Target, a winged helix-turn-helix transcriptional regulator from Eubacteriales: MTQKNDFYDENAELLKALSNPTRLKIICLLSENKCNVVSIETSLGIKQSNISRQLFVLKSAGIVKGEREGNEIFYEIINEKVIRLVNCLEN

Starting nanobody, numbered sequentially along the chain: QVQLQESGGGLVQAGGSLRLSCAASGNSISNILVGWYRQAPGKEREFVAGIGSRITEYADSVKGRFTISRDNAKNTVYLQMNSLKPEDTAVYYCAADDQEIAYFYWGQGTQVTVSS

Structure prediction before any mutation:
């Protein structure tokens, strides 16, 4: 019973993190290649502060991580379920 | 509706410290994402630090110098800013992102000026 509640709570949190058009666009972009904030801004035409806000939401939900490469941070999807969900939505 | 009130800004010498407060009224912030952002004149607003239920995050430019924390009893989020640099001069905004109702709230901002 408690394990079932954890499953629903955790996946509800995951789904809430995905229920935003901008975050979905970011996830689709990251599903193709890891990206820094500048690349995401250029690709989506959205201000960097908004992108950073959305990345914080995605990180908080355990969907993406940032990793330093030189002087930049690159983001990538680390949650396998999110990758499968995006593929499902596209097909 | 949530209102966010920032306080604690001011003028400080380089190397000094300030603590910003973001007091929320209306709803509890214990289960929502709260962040600090800043905007220098002529520049885009940038993320500084954020706190969620199980994670804290910092921009690279402030990591090791700034600490975000939350006091649920006071419904307040803090940004402890140490080793301040002139580059930290900006208006600092508190923001809350309530994913349960898909609602995002900005505060009014507080000015931080770091003199060399």
């Amino acid at each position: 019973m408690t394990q079932k509640n954890d499953f629903y709570d955790e996946n509800a949190e995951l789904l809430k993190a995905l229920s935003n058009p901008t975050r979905l666009k970011i996830i689709c972009l990251l599903s193709e290649n890891k990206c820094n904030v500048v690349s995401i801004e250029t690709s989506l035409g959205i201000k960097q502060s908004n992108i950073s806000r959305q990345l914080f939401v995605l990180k908080s939900a355990g969907i993406v991580k940032g990793e330093r490469e030189g002087n930049e941070i690159f983001y990538e999807i680390i949650n396998e379920k999110v990758i499968r969900l995006v593929n499902c939505l596209e097909n | 509706q949530v209102q966010l009130q920032e306080s604690g800004g001011g003028l400080v010498q380089a190397g000094g410290s300030l603590r910003l407060s973001c007091a929320a009224s209306g709803n509890s912030i214990s289960n929502i994402l709260v962040g600090w952002y800043r905007q220098a004149p002529g520049k885009e607003r940038e993320f500084v630090a954020g706190i969620g239920s199980r994670i804290t995050e910092y921009a690279d430019s402030v990591k090791g110098r700034f600490t975000i924390s939350r006091d649920n009893a006071k419904n307040t989020v803090y940004l402890q800013m140490n080793s301040l640099k002139p580059e930290d001069t900006a208006v600092y905004y508190c923001a809350a992102d309530d994913q349960e109702i898909a609602y995002f709230y900005w505060g009014q901002g507080t000015q931080v000026t770091v003199s060399s």

All structures and effects on binding described here are computed predictions, with none measured in an experiment.

## Variant 1: L33F

Replacing L33 in the binder's CDR1 with phenylalanine is predicted to be deleterious. The side chain stays hydrophobic but becomes larger and aromatic. Neither this variant nor the starting design is placed reliably on the target, so contacts cannot explain the difference. The starting design remains the reference, the best design so far.

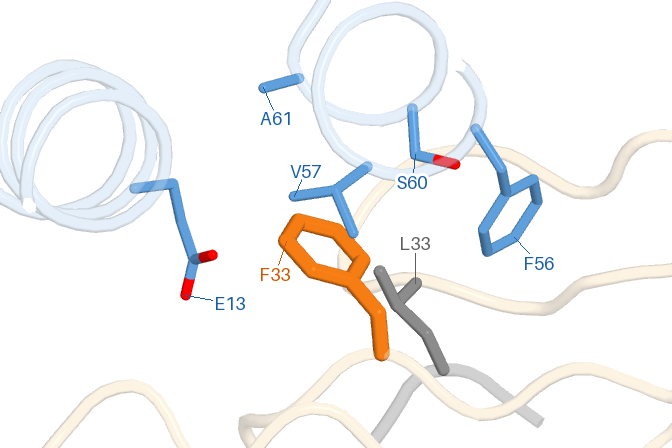
L33F near target F56, V57 and S60, with the old side chain gray, the new one orange and target residues blue. Only one of the repeated predictions is pictured each time, with dashes for its possible hydrogen bonds; a bond that most other predictions lack is treated as absent in the text.

## Variant 2: E57Y

With E57Y in CDR2, the modelled interaction gets weaker. An aromatic ring takes the place of a negative charge, but the binding position is too uncertain to say which change matters. E57 stays.

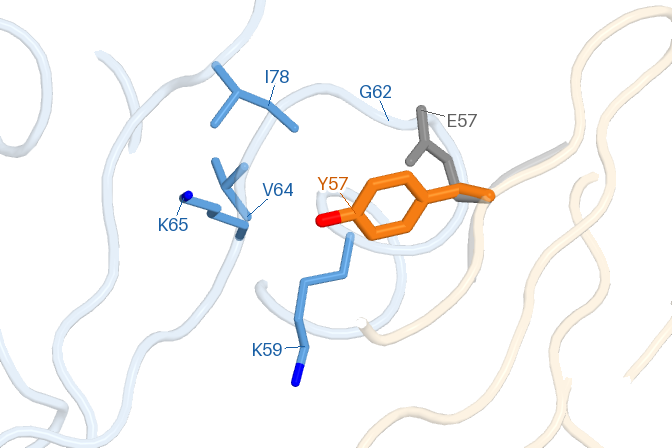
E57Y near target K59, V64 and K65, with the old binder laid onto the new pose.

## Variant 3: E100P

The CDR3 replacement E100P is computed to be unfavorable. Proline removes a charge and restricts the loop's backbone. Either could be costly, though there is no dependable model of the complex to check against.

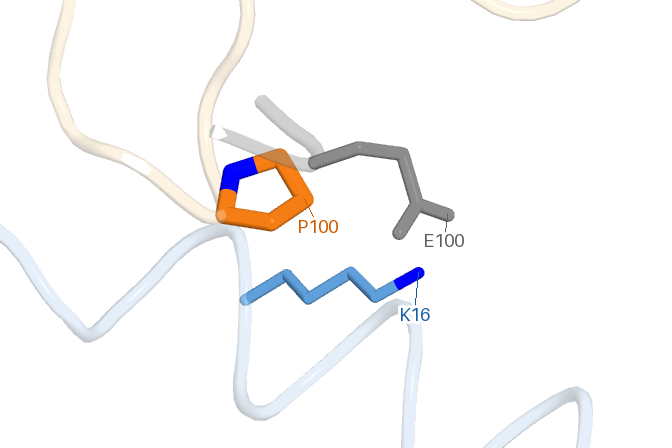
E100P near target K16.

## Variant 4: I32Y, R54S, E100I, F104D

This variant combines I32Y in CDR1, R54S in CDR2, and E100I and F104D in CDR3, and is predicted to bind more weakly. Its placement is also uncertain, and no single replacement can be blamed. None is kept.

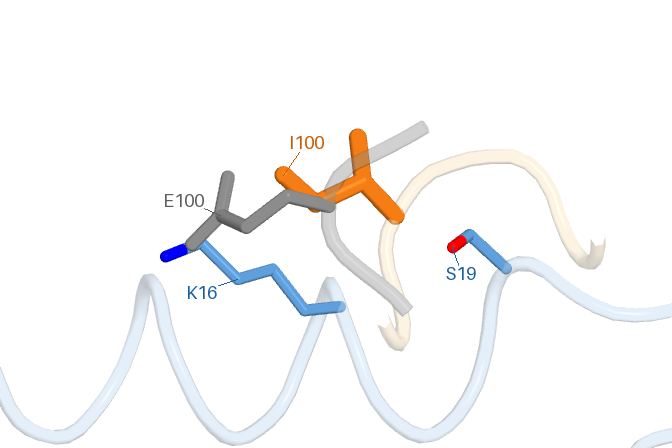
E100I near target K16 and S19, with the old binder laid onto the new pose.

## Variant 5: G52P

G52P in CDR2 is predicted to be deleterious. The most flexible residue gives way to the most constrained, which may distort the loop, but no trustworthy contacts are available to confirm this. The reference is still the starting design.

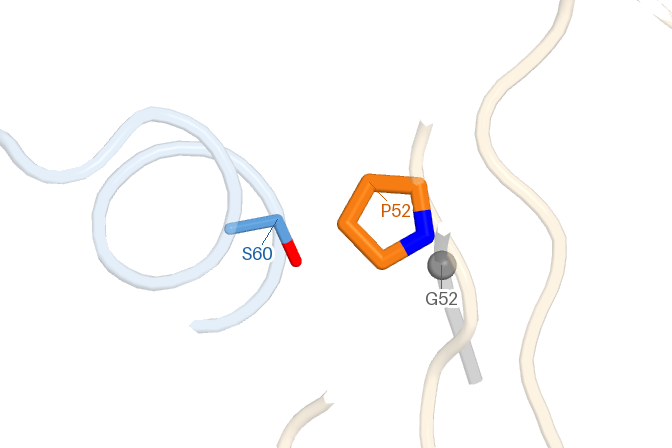
G52P near target S60.

## Variant 6: V34F, Q99V, A102G, F104E

With V34F in CDR1 and Q99V, A102G and F104E in CDR3, the modelled interaction gets stronger. The nanobody now settles into a defined position against the target's helices. Binder E104 lies against target R53 and hydrogen bonds to target Q54, a polar, positively charged patch that plausibly suits glutamate better than phenylalanine.

Binder V99 rests against target K16, whose long side chain offers some nonpolar surface. Binder F34 only grazes target F56, and G102 makes no consistent contact. The gain belongs to the replacements as a group, and all are carried into the new reference.

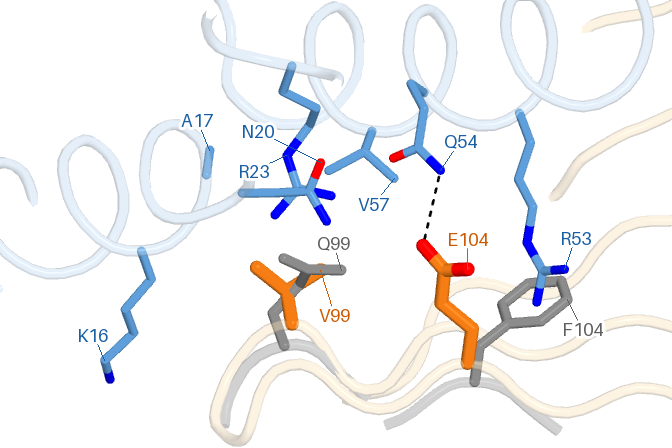
Q99V and F104E with target K16, R53, Q54 and V57.

## Variant 7: G50R, I55V, A95L, Y105S

Combining G50R and I55V in CDR2 with A95L and Y105S in CDR3 is computed to be strongly unfavorable. The defined binding position is lost. In the reference, binder I55 sits against target F56, K59 and S60, and the backbone of binder Y105 hydrogen bonds to target R53. Binder G50 and A95 lightly brush target F56 and R53, respectively.

Enlarging those small residues may crowd the interface, while valine at 55 offers less surface for packing. These possibilities cannot be separated, and the reference is unchanged.

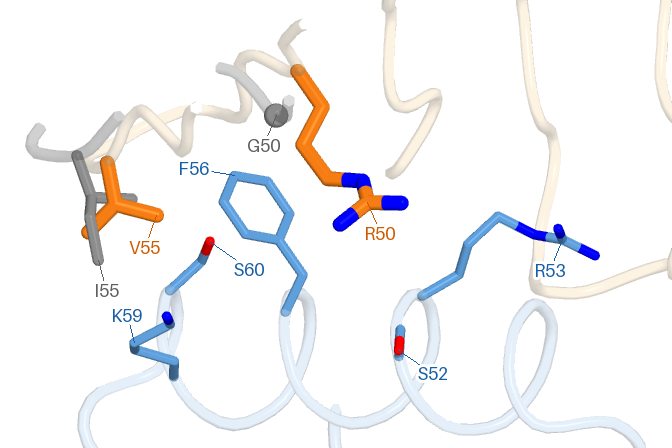
I55V and G50R near target S52, R53, F56, K59 and S60.

## Variant 8: D97N

D97N in CDR3 is predicted to bind much more weakly. In the reference, binder D97 lies against target R53 and V57 and forms a salt bridge with R53. Asparagine has nearly the same size and shape but no charge, and with it the complex can no longer be modelled reliably. This suggests that the charge pairing with R53 is an anchor of the interface. D97 stays.

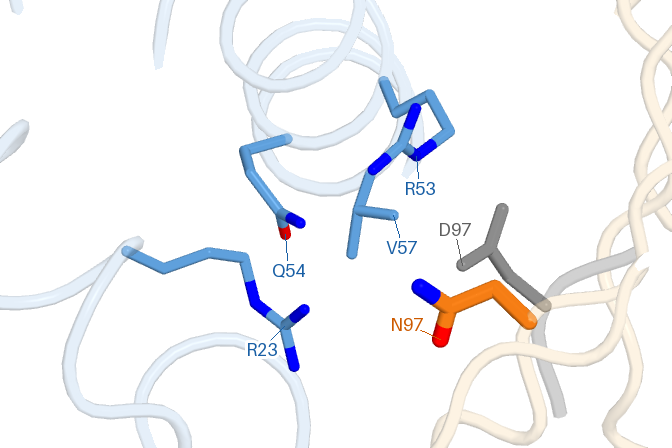
D97N with target R23, R53, Q54 and V57.

## Variant 9: I55W, D97Q

When I55W in CDR2 is paired with D97Q in CDR3, the modelled interaction gets far weaker. The binder's placement becomes uncertain. Glutamine, like asparagine, cannot keep the salt bridge to target R53, which could be enough to account for the loss. Whether tryptophan fits where isoleucine meets target F56, K59 and S60 therefore remains open. Neither replacement is kept.

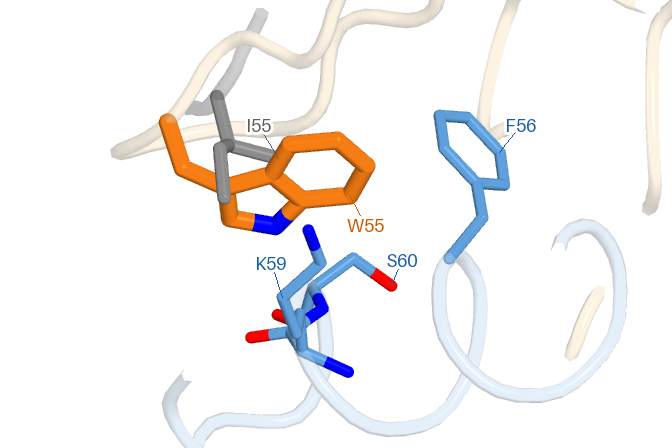
I55W near target F56, K59 and S60.

## Variant 10: E104L

The CDR3 replacement E104L is predicted to be strongly deleterious. It leaves the nanobody without a settled position. Leucine could in principle still pack against target R53, but its side chain can neither hydrogen bond to target Q54 nor complement the arginine's charge. The result supports a role for E104 in the gain of variant 6, and glutamate is retained.

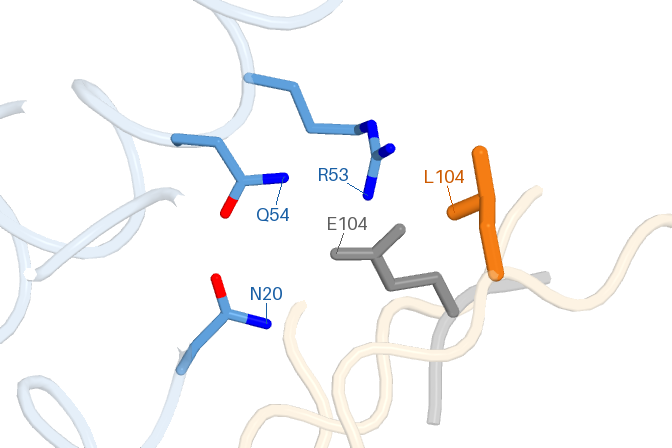
E104L with target N20, R53 and Q54.

## Variant 11: A96V

A96V, also in CDR3, is computed to be highly unfavorable. Binder A96 hydrogen bonds to target R53 through its backbone, which valine shares, yet the variant has no reliable binding position. A likely reading is that the branched side chain needs more room and shifts the stretch of loop that also carries D97. Alanine stays.

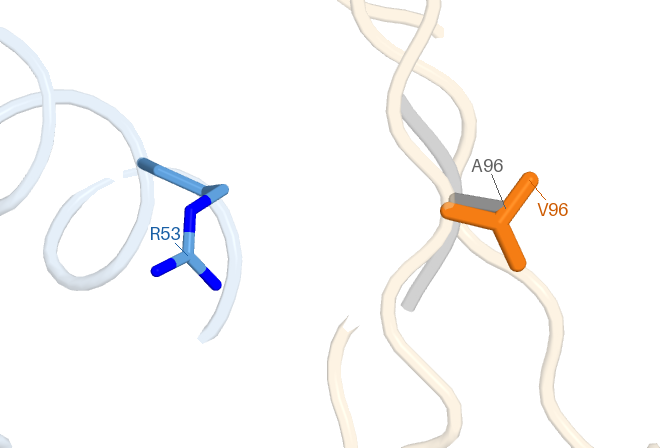
A96V beside target R53.

## Variant 12: V99Y

With V99Y in CDR3, the nanobody is predicted to bind more weakly. Valine contacts target K16, while tyrosine keeps that contact and also reaches target A17 and V57. The wider footprint does not explain the loss, and it shows that touching more of the target need not improve a prediction. The reference keeps V99.

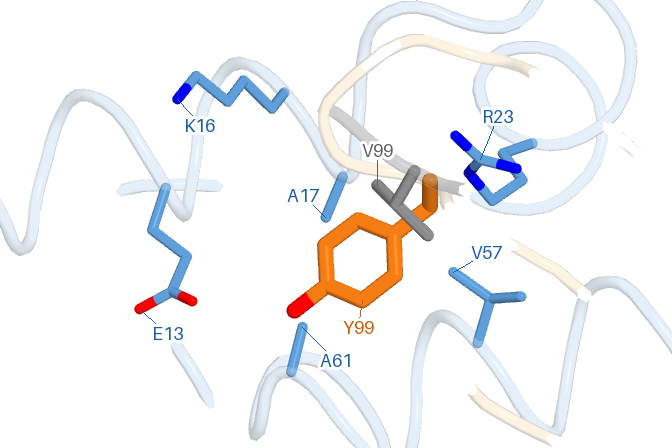
V99Y with target K16, A17 and V57.

## Variant 13: E57D

Shortening the acidic side chain in CDR2 with E57D is predicted to be beneficial. Both glutamate and aspartate lie against target F56 and form a salt bridge with target K59, although aspartate no longer packs along the lysine. The shorter side chain may hold the same charge pairing with less flexibility to give up. A preference for an acid here also fits the earlier result for E57Y. This variant becomes the reference.

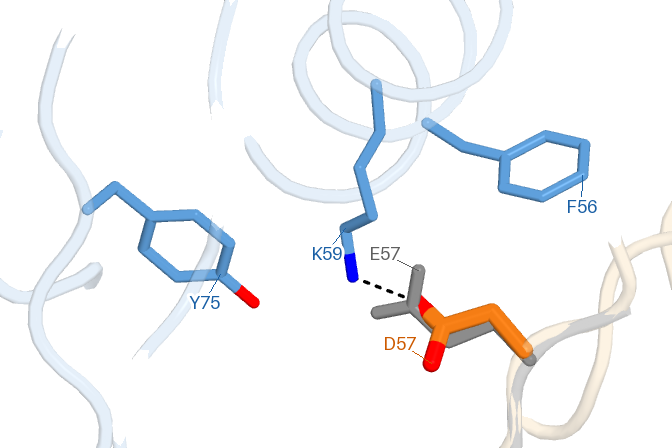
E57D with target F56, K59 and Y75.

## Variant 14: G50P

G50P in CDR2 makes the modelled interaction much weaker. The glycine has only a glancing contact with target F56, yet with proline the binder's position becomes unclear. Proline adds bulk and removes a backbone hydrogen bond donor, so the cost may come from crowding or from disturbing the nanobody's own structure. G50 is retained.

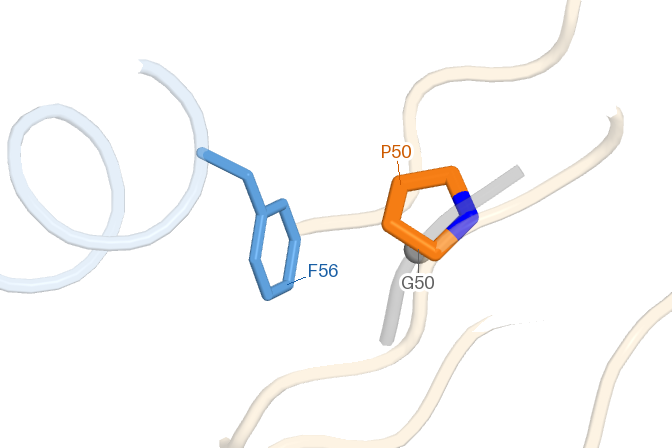
G50P near target F56.

## Variant 15: L33I, I51V, I55F, D97G

The combination of L33I in CDR1, I51V and I55F in CDR2, and D97G in CDR3 is predicted to be strongly deleterious. No dependable complex emerges. In the reference, binder L33 rests on target V57 and S60, binder I51 skims target F56, and binder I55 covers F56, K59 and S60.

Those replacements reshape the hydrophobic contacts, while D97G removes the salt bridge to target R53. Given the result for D97N, the missing charge is a plausible cause, and the other replacements cannot be judged individually. All are dropped.

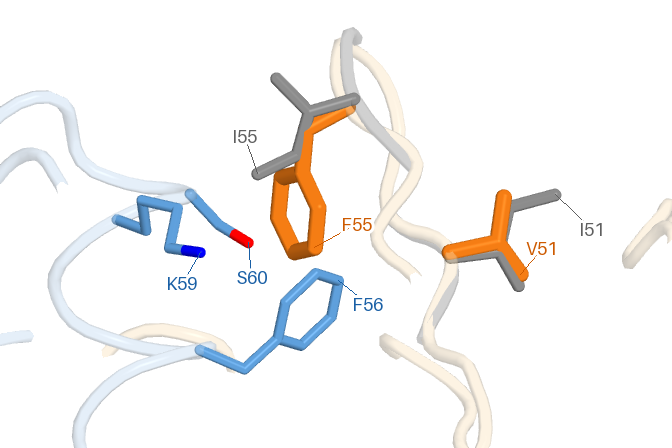
I55F and I51V near target F56, K59 and S60, with the variant laid onto the earlier design's pose.

## Variant 16: G50Y, A95Q, A96P, D97E

A variant with G50Y in CDR2 and A95Q, A96P and D97E in CDR3 is predicted to bind far more weakly. It too lacks a clear position on the target. Glutamate preserves the charge at binder position 97 but has a longer reach, and the small residues near target F56 and R53 all become bulkier or more rigid. Keeping the charge is not enough in this setting, although D97E alone is untested. The reference stands.

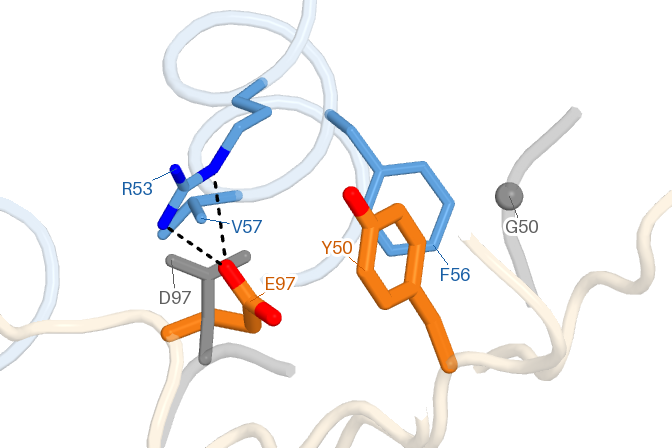
D97E and G50Y near target R53, F56 and V57.

## Variant 17: N31D, F34I, V99K, E104L

Together, N31D and F34I in CDR1 and V99K and E104L in CDR3 are computed to be very unfavorable. The binding position is again unresolved. In the reference, binder N31 lies at the edge of target E13 and K16, and binder F34 at the edge of target F56.

D31 could bring a negative charge near target E13, and K99 a positive one near target K16. However, E104L already causes a large predicted loss alone, so neither repulsion is needed to explain the result. None is kept.

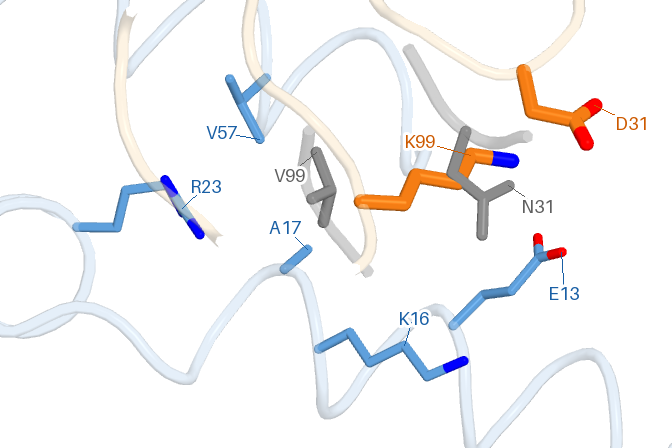
V99K and N31D near target E13, K16 and A17, with the variant laid onto the earlier design's pose.

## Variant 18: S53P, Y103A

With S53P in CDR2 and Y103A in CDR3, the nanobody is predicted to bind more tightly. Neither position makes lasting contact with the target before or after, but binder R54 gains a salt bridge with target E13. The neighboring proline may shape CDR2 so as to point R54 toward its partner, or removing the tyrosine may let the loops settle differently. The two effects cannot be told apart, and both replacements are carried forward.

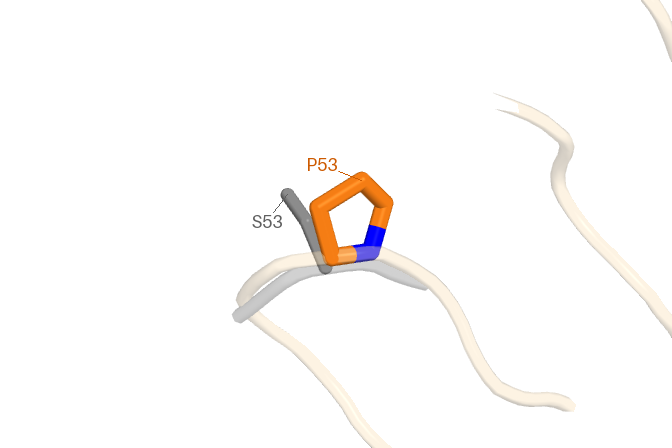
S53P, with no target residue close enough to be drawn.

## The resulting design

Variant 18 is the best design overall, carrying V34F, S53P, E57D, Q99V, A102G, Y103A and F104E. It is predicted to bind much more tightly than the starting design, and its interface is modelled with moderate confidence.

Final sequence: QVQLQESGGGLVQAGGSLRLSCAASGNSISNILFGWYRQAPGKEREFVAGIGPRITDYADSVKGRFTISRDNAKNTVYLQMNSLKPEDTAVYYCAADDVEIGAEYWGQGTQVTVSS

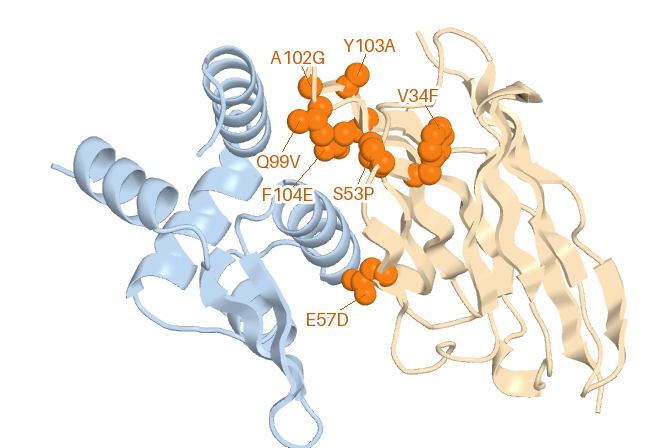
The whole final complex, with the target pale blue, the binder pale orange and side chains that differ from the start as orange spheres.

## What this target wants from a binder

The predictions favor a binder organized around target R53, on one of the target's helices. Binder D97 supplies a salt bridge to it, and E104 lies against it while hydrogen bonding to target Q54. The backbones of binder A96 and Y105 add hydrogen bonds to R53, and framework Y37 and W106 pack against it.

Beside this site, the modelled interface pairs aliphatic side chains with the target: binder L33 with V57 and S60, I55 with F56, K59 and S60, and V99 with K16. Opposite charges surround them. Binder position 57 favors aspartate facing target K59, while binder E100, R54 and framework D60 pair with target K16, E13 and R68, respectively. Framework E44 sits near target E41, a possible repulsion that no variant tests.

The predictions disfavor neutralizing binder position 97, making 104 hydrophobic, enlarging A96 to valine, putting proline at 50 or extending V99 to tyrosine. They favor keeping the acids around target R53 and the small residues at 50 and 96, with room for gains at loop positions that do not touch the target themselves.